Engineer: The target is a bacterial nucleotidyl transferase domain-containing protein. Its site is a patch of helices and loops, faced by the sheet of a 67-residue minibinder.

Target: MTFIFPMAGHGSRFVKQGFKIPKYMIEVKGKTLFEYSIESLPLEIADKIIFICLKEHEAFNVSQFIKNRVNHPNIEIIALNSVTRGQAETVLFSKNHVDMNDEIVIYNIDTSFNSKKLKELLLDDNLKKDGVLGAFVDRSDDNKWSFAKLDQKGKVICTTEKEKISDYALTGLYHFSKAEDFFITANKWIEEGKTIKNEFYIAPMYNDLIAQGKEYVIDIADTFTPLGTPEEVKEFESKN

Starting binder: MSIDVWYLNLKNRRGDDVVVQVFFYEDENIAKINVYYGDDVYYYDVEVRDEEELARKLARILRKFLR

Predicted complex (target, then binder):
């Protein structure tokens, strides 16, 4: 099982507000945003961990920053020369570092969650089906998330980006029981130009796989904290 | 390998923010320049031998943003 962390965005909202370091290096309550995010995942079950960063972030020693904070025997760091058109395109740059028959877990460094059941679910071949989507319960009218709709048996029947279709918002954790399912689908979406607000998102790609007969379940997080904007980070900092 | 980082927070004549990041790769004679204006980011890769040439090329790039 390979964990893949796309973190090759500019963090424009942070840069514009005067942050001179990458957003994931910002420290809140004694930990970096990076640490809050990666500690959401059971890193010990990964055979390999891949971080996909911007090359310009080596000015802040991102390689050593990661290695000092992640205790794992098999870490790979991919440095991109430029930003991409979103998370799906960023993860595609890891294609040559991943066995297409292996499982992958993709997670963005812009949220934090706690799920007591996630590790057990990811290790259970019978329960996880063709993959797992991380979720949290959102009862607001806000459309800003990715969403999943379930049938009565808990199977994902539809996913959306920025359109609320259920109370199940997505945390940004995307598991595929076969890496090829992600890579083939993502390449197809890029070739067809299927963007949402000029970005290639992972969540809506599950619809193609569902239409092919693949089965997905969700993992409902016990807690969820958005960390993707300066306002969200400030709100997190203000909590006890 | 040394990467020199500049950060500029400028305003155009209308008072709009123009925020600039510069990553100068001294050993490669390359500078990467990111200009944040409005909702967009503009990217420039320029060949430069030293900080003086970088400053001149940066000023030329920024002219259209600072109008």
């Amino acid at each position: 099982m390979t964990f893949i962390f796309p973190m090759a965005g500019h963090g424009s909202r942070f840069v514009k507000q005067g942050f001179k370091i990458p957003k994931y290096m910002i420290e809140v309550k004694g930990k970096t945003l990076f640490e809050y995010s990666i500690e959401s995942l059971p890193l010990e079950i990964a055979d390999k961990i891949i971080f996909i960063c911007l090359k310009e972030h080596e000015a802040f020693n991102v390689s050593q920053f990661i290695k000092n904070r992640v205790n794992h025997p098999n870490i790979e760091i991919i440095a991109l020369n430029s930003v991409t058109r979103g998370q799906a395109e960023t993860v595609l740059f890891s294609k040559n570092h991943v066995d297409m028959n292996d499982e992958i877990v993709i997670y963005n460094i812009d949220t934090s969650f706690n799920s007591k059941k996630l590790k057990e679910l990811l290790l259970d071949d019978n329960l996880k089906k063709d993959g797992v989507l991380g979720a949290f319960v959102d009862r607001s009218d806000d459309n800003k998330w990715s969403f999943a709709k379930l049938d009565q048996k808990g199977k994902v029947i539809c996913t959306t980006e920025k359109e609320k279709i259920s109370d199940y918002a997505l945390t940004g954790l995307y598991h595929f029981s076969k890496a090829e399912d992600f890579f083939i689908t993502a390449n197809k979406w890029i070739e067809e130009g299927k963007t949402i607000k000029n970005e290639f998102y992972i969540a809506p790609m599950y619809n193609d796989l569902i239409a092919q007969g693949k089965e997905y379940v969700i993992d409902i997080a016990d807690t969820f904290t958005p960390l993707g904007t300066p306002e969200e980070v400030k709100e997190f900092e203000s909590k006890n | 390998m040394s990467i020199d980082v500049w950060y500029l927070n400028l305003k155009n004549r209308r008072g709009d923010d123009v925020v600039v990041q510069v990553f100068f790769y001294e050993d490669e004679n390359i500078a990467k320049i990111n200009v944040y204006y409005g909702d967009d980011v503009y990217y420039y890769d320029v060949e430069v031998r030293d900080e003086e040439e970088l400053a001149r090329k940066l000023a030329r790039i920024l002219r259209k943003f600072l109008r």

Analyst: All the structures and binding effects we discuss are computed predictions, not measurements.

Engineer: Binder Phe23 rests against target Glu56, Ala59 and Phe60, and binder Asn34 hydrogen-bonds to Glu56. Say we engineer in Phe23Ile/Asn34Asp. Gain, loss, or no real change?

Analyst: A large predicted loss, with no reliable pose. This pair alone cannot show which mutation is responsible.

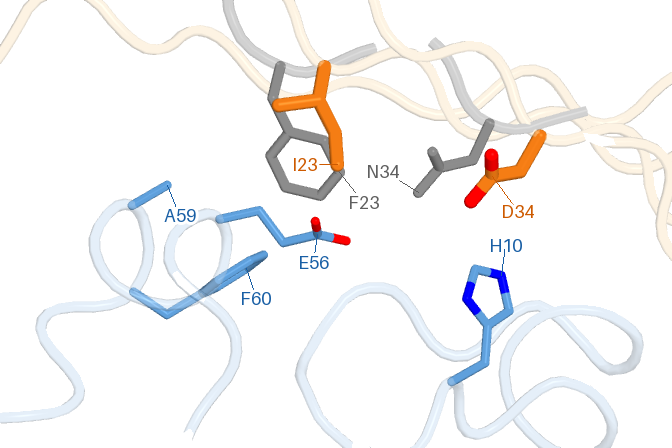
Phe23Ile/Asn34Asp near target His10, Glu56, Ala59 and Phe60, with old side chains gray, new ones orange and target residues blue. Dashes in these pictures mark polar contacts in a single prediction; the text counts only contacts that most of the models share.

Engineer: Phe23Asn changes only that ring, on strand 2. Is it true, as my colleague thinks, that it binds more poorly than the working design?

Analyst: Yes, far more poorly in the prediction, and its placement is uncertain. A small amide probably cannot replace the ring's hydrophobic packing.

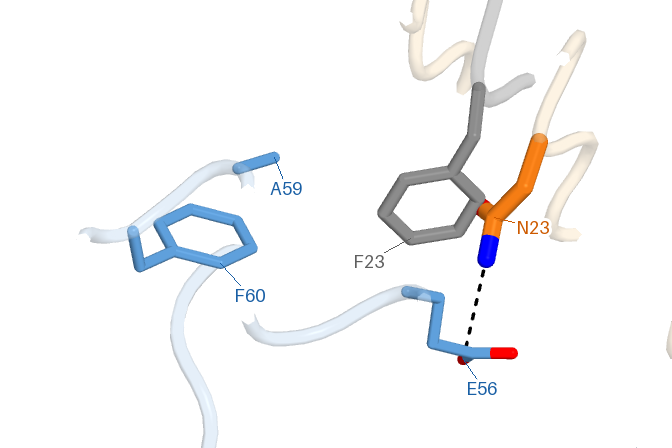
Phe23Asn beside target Glu56, Ala59 and Phe60.

Engineer: On binder strand 1, Ile3 touches target Glu58 and Ala59. I'm thinking about Ile3Leu. Worth it?

Analyst: Probably not; binding is predicted to fall. The new contacts are unclear, but isoleucine's beta branching may suit the strand better.

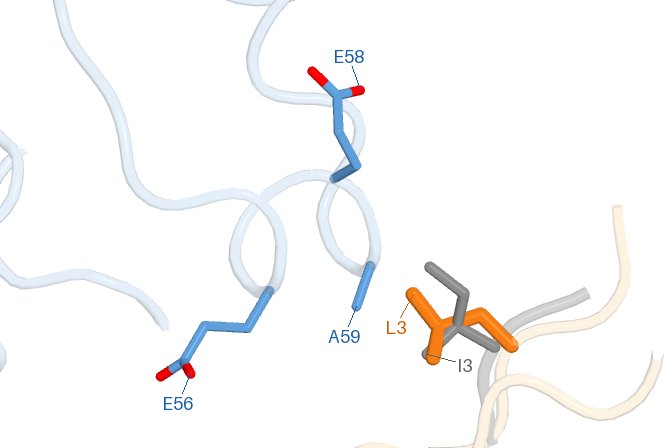
Ile3Leu beside target Glu56, Glu58 and Ala59.

Engineer: Binder Gln21 touches target Val15, while binder Tyr36 hydrogen-bonds to target His10 and lies against Ser12, Val15 and Lys16. What does Gln21Asp/Tyr36Asp do to binding?

Analyst: It greatly weakens predicted binding, leaving no dependable pose. Short carboxylates probably lose packing and are costly to bury, though I cannot separate the two effects.

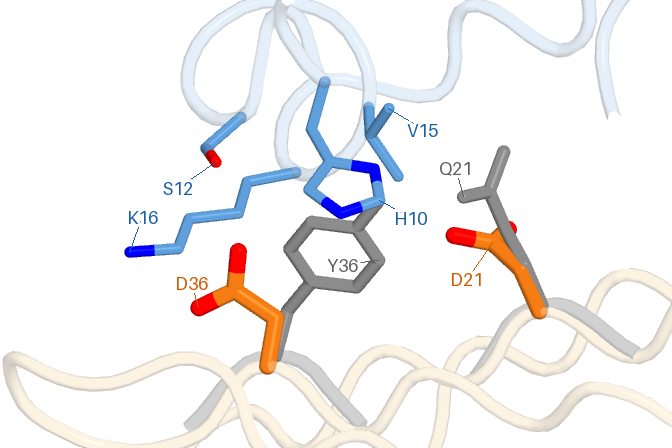
Gln21Asp/Tyr36Asp laid onto the working design's pose, with target His10, Ser12, Val15 and Lys16.

Engineer: Lys32, on binder strand 3, hydrogen-bonds to the backbone of target Asn81. What consequence does Lys32Phe have?

Analyst: Modelled binding becomes weaker, and the docking is unresolved. Phenylalanine's side chain cannot donate that bond, which may explain it.

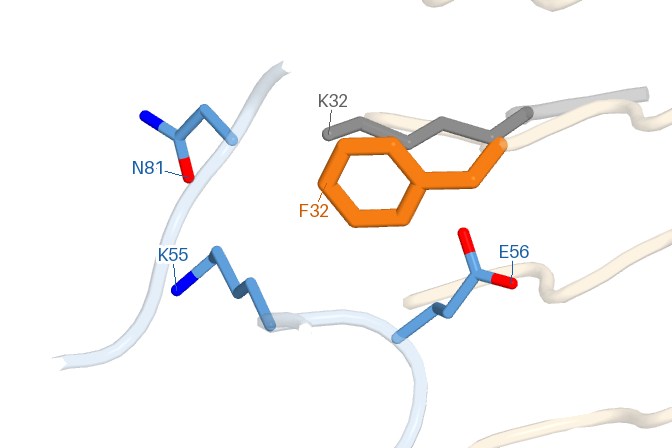
Lys32Phe beside target Lys55, Glu56 and Asn81.

Engineer: Asn34Gln lengthens the strand 3 amide that bonds to target Glu56. Is it worth synthesizing for tighter binding?

Analyst: No, it is expected to bind worse. No clear pose emerges, but the extra methylene may misplace the amide.

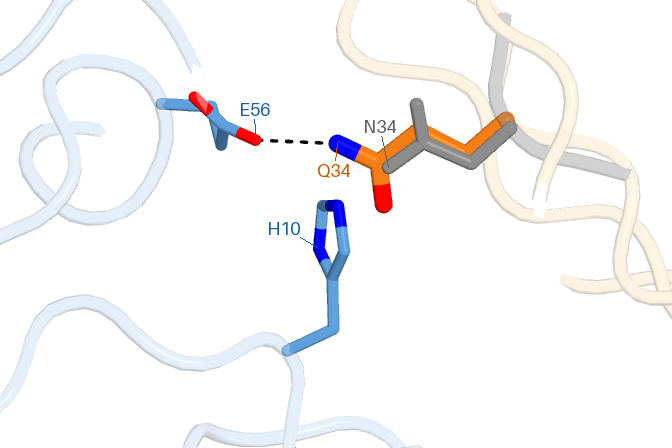
Asn34Gln beside target His10 and Glu56.

Engineer: Say we engineer in Phe23Tyr, adding a hydroxyl to the ring against target Glu56, Ala59 and Phe60. Gain, loss, or no real change?

Analyst: A predicted loss, milder than with asparagine. The contacts are uncertain; perhaps the ring remains useful while the hydroxyl fits poorly.

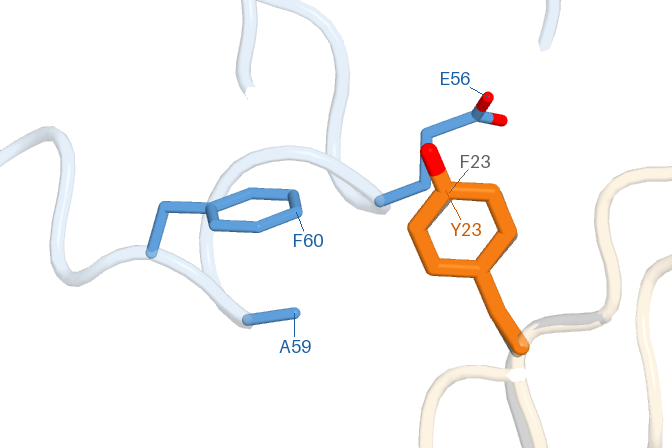
Phe23Tyr beside target Glu56, Ala59 and Phe60.

Engineer: My colleague thinks Asn34Asp alone, replacing the amide bonded to target Glu56, binds more poorly. Your opinion?

Analyst: The prediction agrees with your colleague. There is no trustworthy pose, but aspartate lacks the amide's donor and probably repels Glu56.

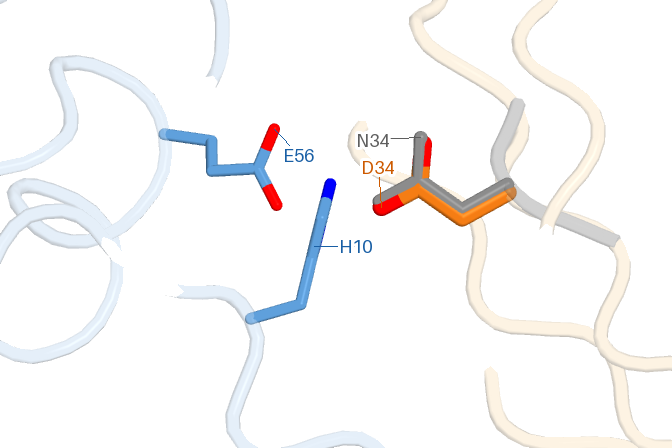
Asn34Asp beside target His10 and Glu56.

Engineer: I'm thinking about Phe23Ser, again at the ring covering target Glu56, Ala59 and Phe60. Worth it?

Analyst: Probably not; binding is predicted to fall sharply, with no settled placement. Serine is likely too small and polar for that patch.

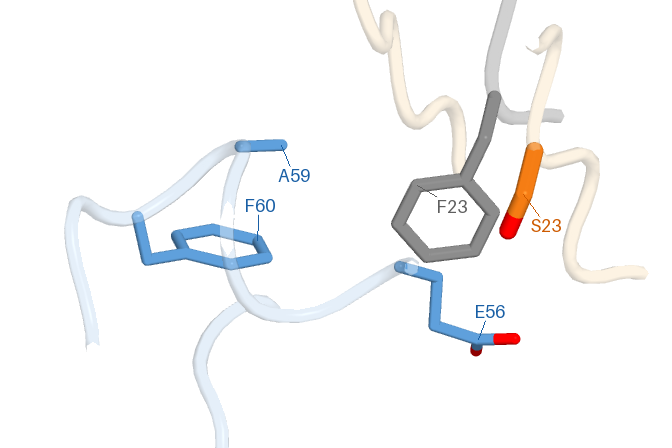
Phe23Ser beside target Glu56, Ala59 and Phe60.

Engineer: What does Phe23Leu/Asn34Gly do? It replaces both that ring and the amide bonded to target Glu56.

Analyst: It weakens computed binding greatly and leaves the pose in doubt. Leucine may pack less well, and glycine may loosen the strand, but neither mutation is isolated.

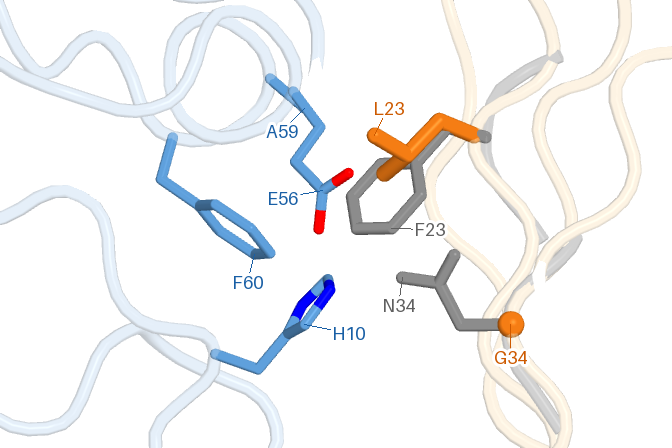
Phe23Leu/Asn34Gly laid onto the working design's pose, with target His10, Glu56, Ala59 and Phe60.

Engineer: What consequence does Gln21Ser have, where binder strand 2 meets target Val15?

Analyst: Predicted binding becomes weaker. I cannot assign new contacts, but serine is probably too short to reach the valine.

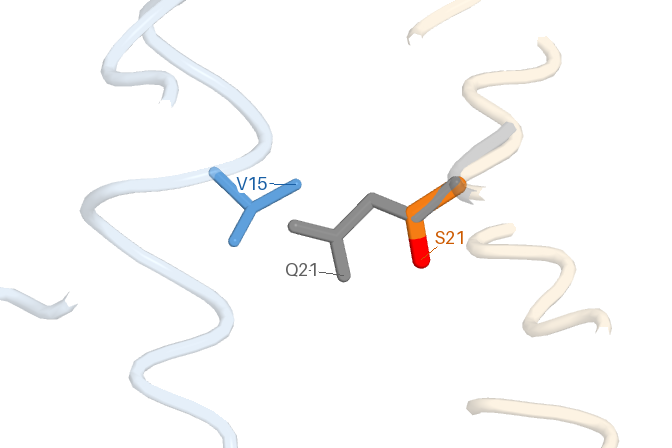
Gln21Ser beside target Val15.

Engineer: Tyr7, on binder strand 1, hydrogen-bonds to target Val15's backbone and leans on target Lys20. Is Tyr7Ala worth synthesizing?

Analyst: No, it is predicted to bind far worse, without a convincing pose. Losing both the bonding hydroxyl and the ring is the likely cause.

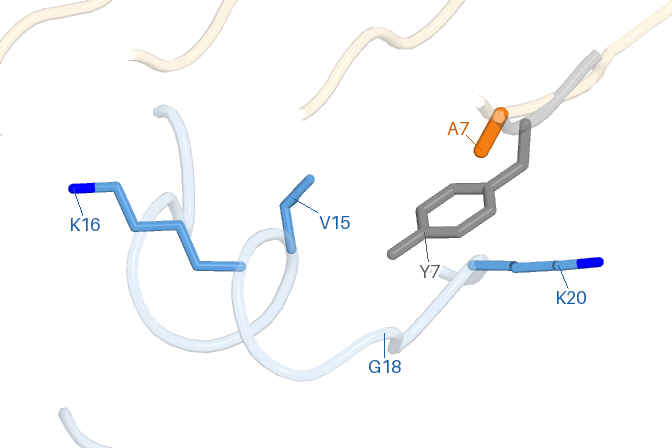
Tyr7Ala beside target Val15, Lys16, Gly18 and Lys20.

Engineer: On the same strand, Val5 touches target Phe60. Say we introduce Val5Met. Gain, loss, or no real change?

Analyst: A loss in the model, with the docking undetermined. Long, flexible methionine may fit less neatly than compact valine. The starting sequence remains the working design.

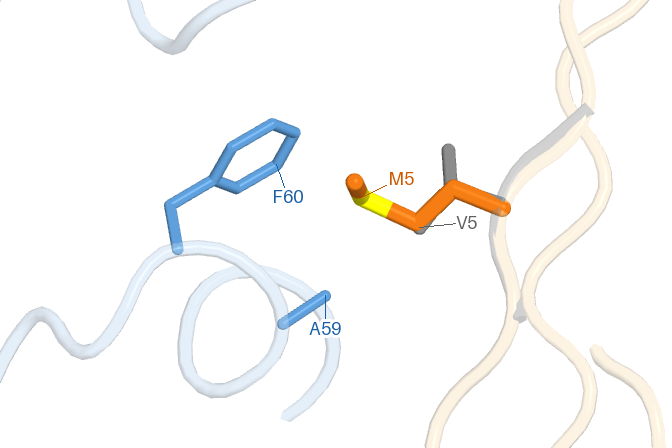
Val5Met beside target Ala59 and Phe60.

Engineer: Tyr25, on binder strand 2, only grazes target Lys55 and Glu56. My colleague expects Tyr25Phe to bind more poorly. Is that true?

Analyst: No, it is predicted to bind more strongly, and it becomes the working design. Phe25 settles against both residues, perhaps because it has no hydroxyl to accommodate. Binder Glu28 gains a salt bridge to target Lys55, and binder Lys32 now touches Glu56.

Binder Asn34 also switches its hydrogen bond from Glu56 to target His10. Binder Tyr43 loses its bond to His10, and Phe23 loses contact with target Ala59.

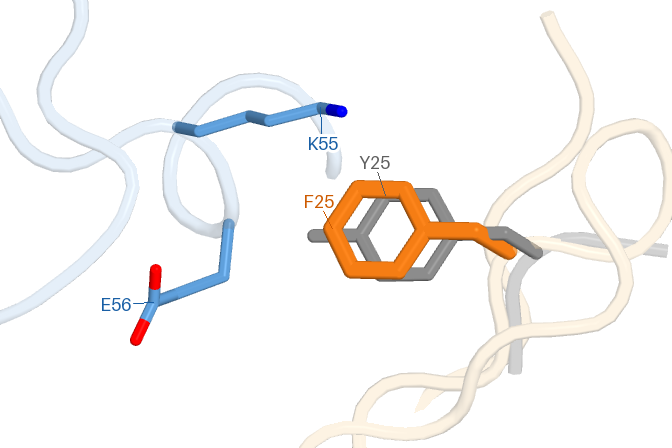
Tyr25Phe beside target Lys55 and Glu56.

Engineer: I'm thinking about adding Met1Ser/Tyr43Glu. Binder Met1 has no stable target contact, and Tyr43, on strand 4, lies against target His10 and Val83. Worth it?

Analyst: Probably, yes. A gain is predicted, so both mutations carry forward. Glu43 touches and hydrogen-bonds to His10. Binder Tyr36 and Val41 also pack against that histidine, while Asn34's bond returns from His10 to target Glu56. Ser1 makes no lasting contact. A carboxylate suiting the histidine is a plausible explanation, but no variant separates the two mutations.

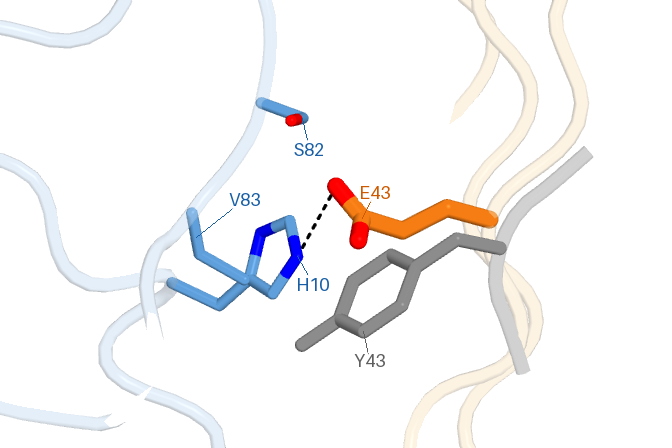
Tyr43Glu beside target His10, Ser82 and Val83.

Engineer: Asp45, also on binder strand 4, has no consistent contact with the target. What does Asp45Phe do?

Analyst: It strengthens predicted binding and joins the working design. Phe45 rests on target Asn81, probably extending the interface where aspartate offers little. Binder Lys32 gains a salt bridge to target Glu56, and target His10 gains packing from binder Asn34 and hydrogen bonding from Tyr36.

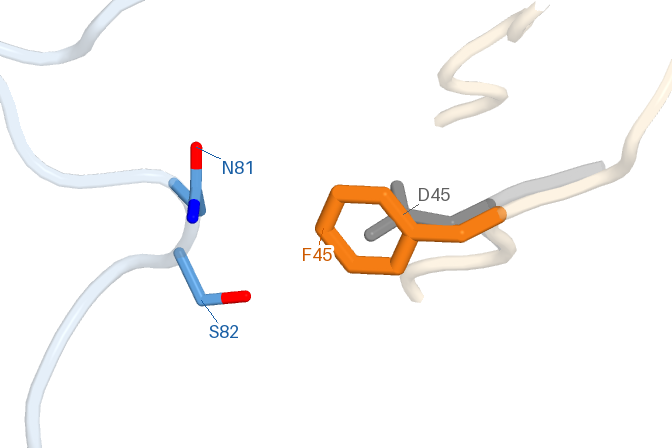
Asp45Phe beside target Asn81 and Ser82.

Engineer: Binder Lys32 now touches and pairs with target Glu56 and bonds to Asn81's backbone. Binder Glu43 touches and hydrogen-bonds to target His10 and Ser82 and bonds to Val83's backbone, but sits near the like charge of Glu56. What consequence does Lys32Ile/Glu43Ser have?

Analyst: Computed binding becomes much weaker, with no reliable pose, so neither mutation is kept. Losing the polar network probably outweighs any relief of repulsion, though each mutation's share is unknown.

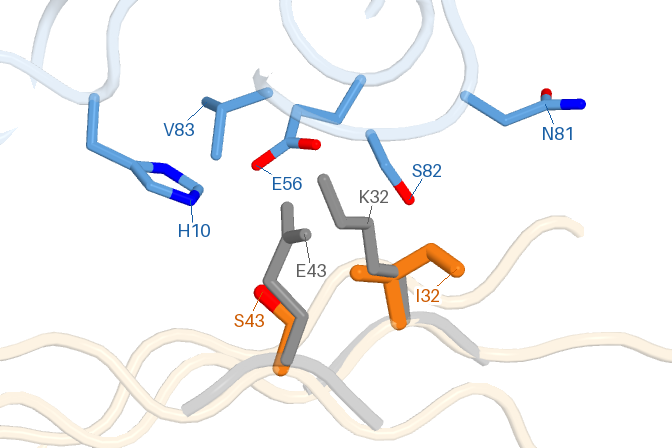
Lys32Ile/Glu43Ser laid onto the working design's pose, with target His10, Glu56, Asn81, Ser82 and Val83.

Engineer: Which design comes out best overall?

Analyst: The one carrying Met1Ser/Tyr25Phe/Tyr43Glu/Asp45Phe. It is predicted to bind far better than the start, with a confidently modelled interface.

Final binder: SSIDVWYLNLKNRRGDDVVVQVFFFEDENIAKINVYYGDDVYEYFVEVRDEEELARKLARILRKFLR

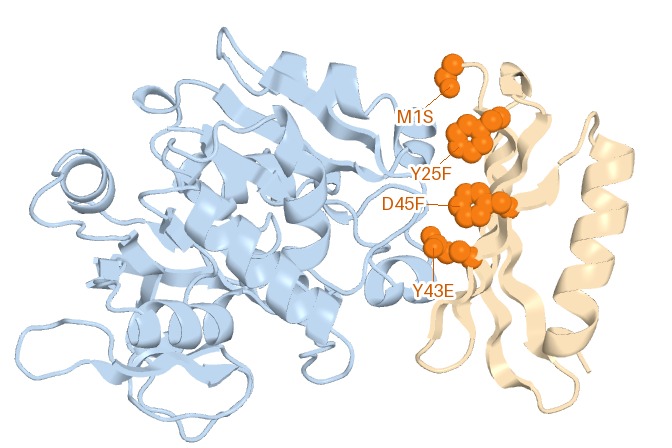
The final complex, with the target pale blue, the binder pale orange and side chains that differ from the start as orange spheres.

Engineer: What does this target want from a binder?

Analyst: Along the target's helical stretch from Lys55 to Phe60, the predictions favor closely fitted hydrophobic side chains: branched Ile3 and Val5, and the plain rings of Phe23 and Phe25. Around target Val15, they favor binder Tyr7 and Tyr36, which both pack and hydrogen-bond, and the reach of Gln21. Binder Phe45 adds a ring against target Asn81.

They also favor matched polar partners: binder Lys32 and Asn34 for target Glu56, Glu28 for target Lys55, and Glu43 for target His10, Ser82 and Val83. The case for Tyr36 and Glu43 rests on contacts and paired mutations, and that for Glu28 on its contact alone.

The predictions argue against shrinking Phe23 or adding a hydroxyl to it, trimming Tyr7 or Gln21, making position 32 hydrophobic, and putting an acid at position 34. Even conservative changes such as Ile3Leu and Asn34Gln lower predicted binding, which suggests that shape matters alongside chemistry.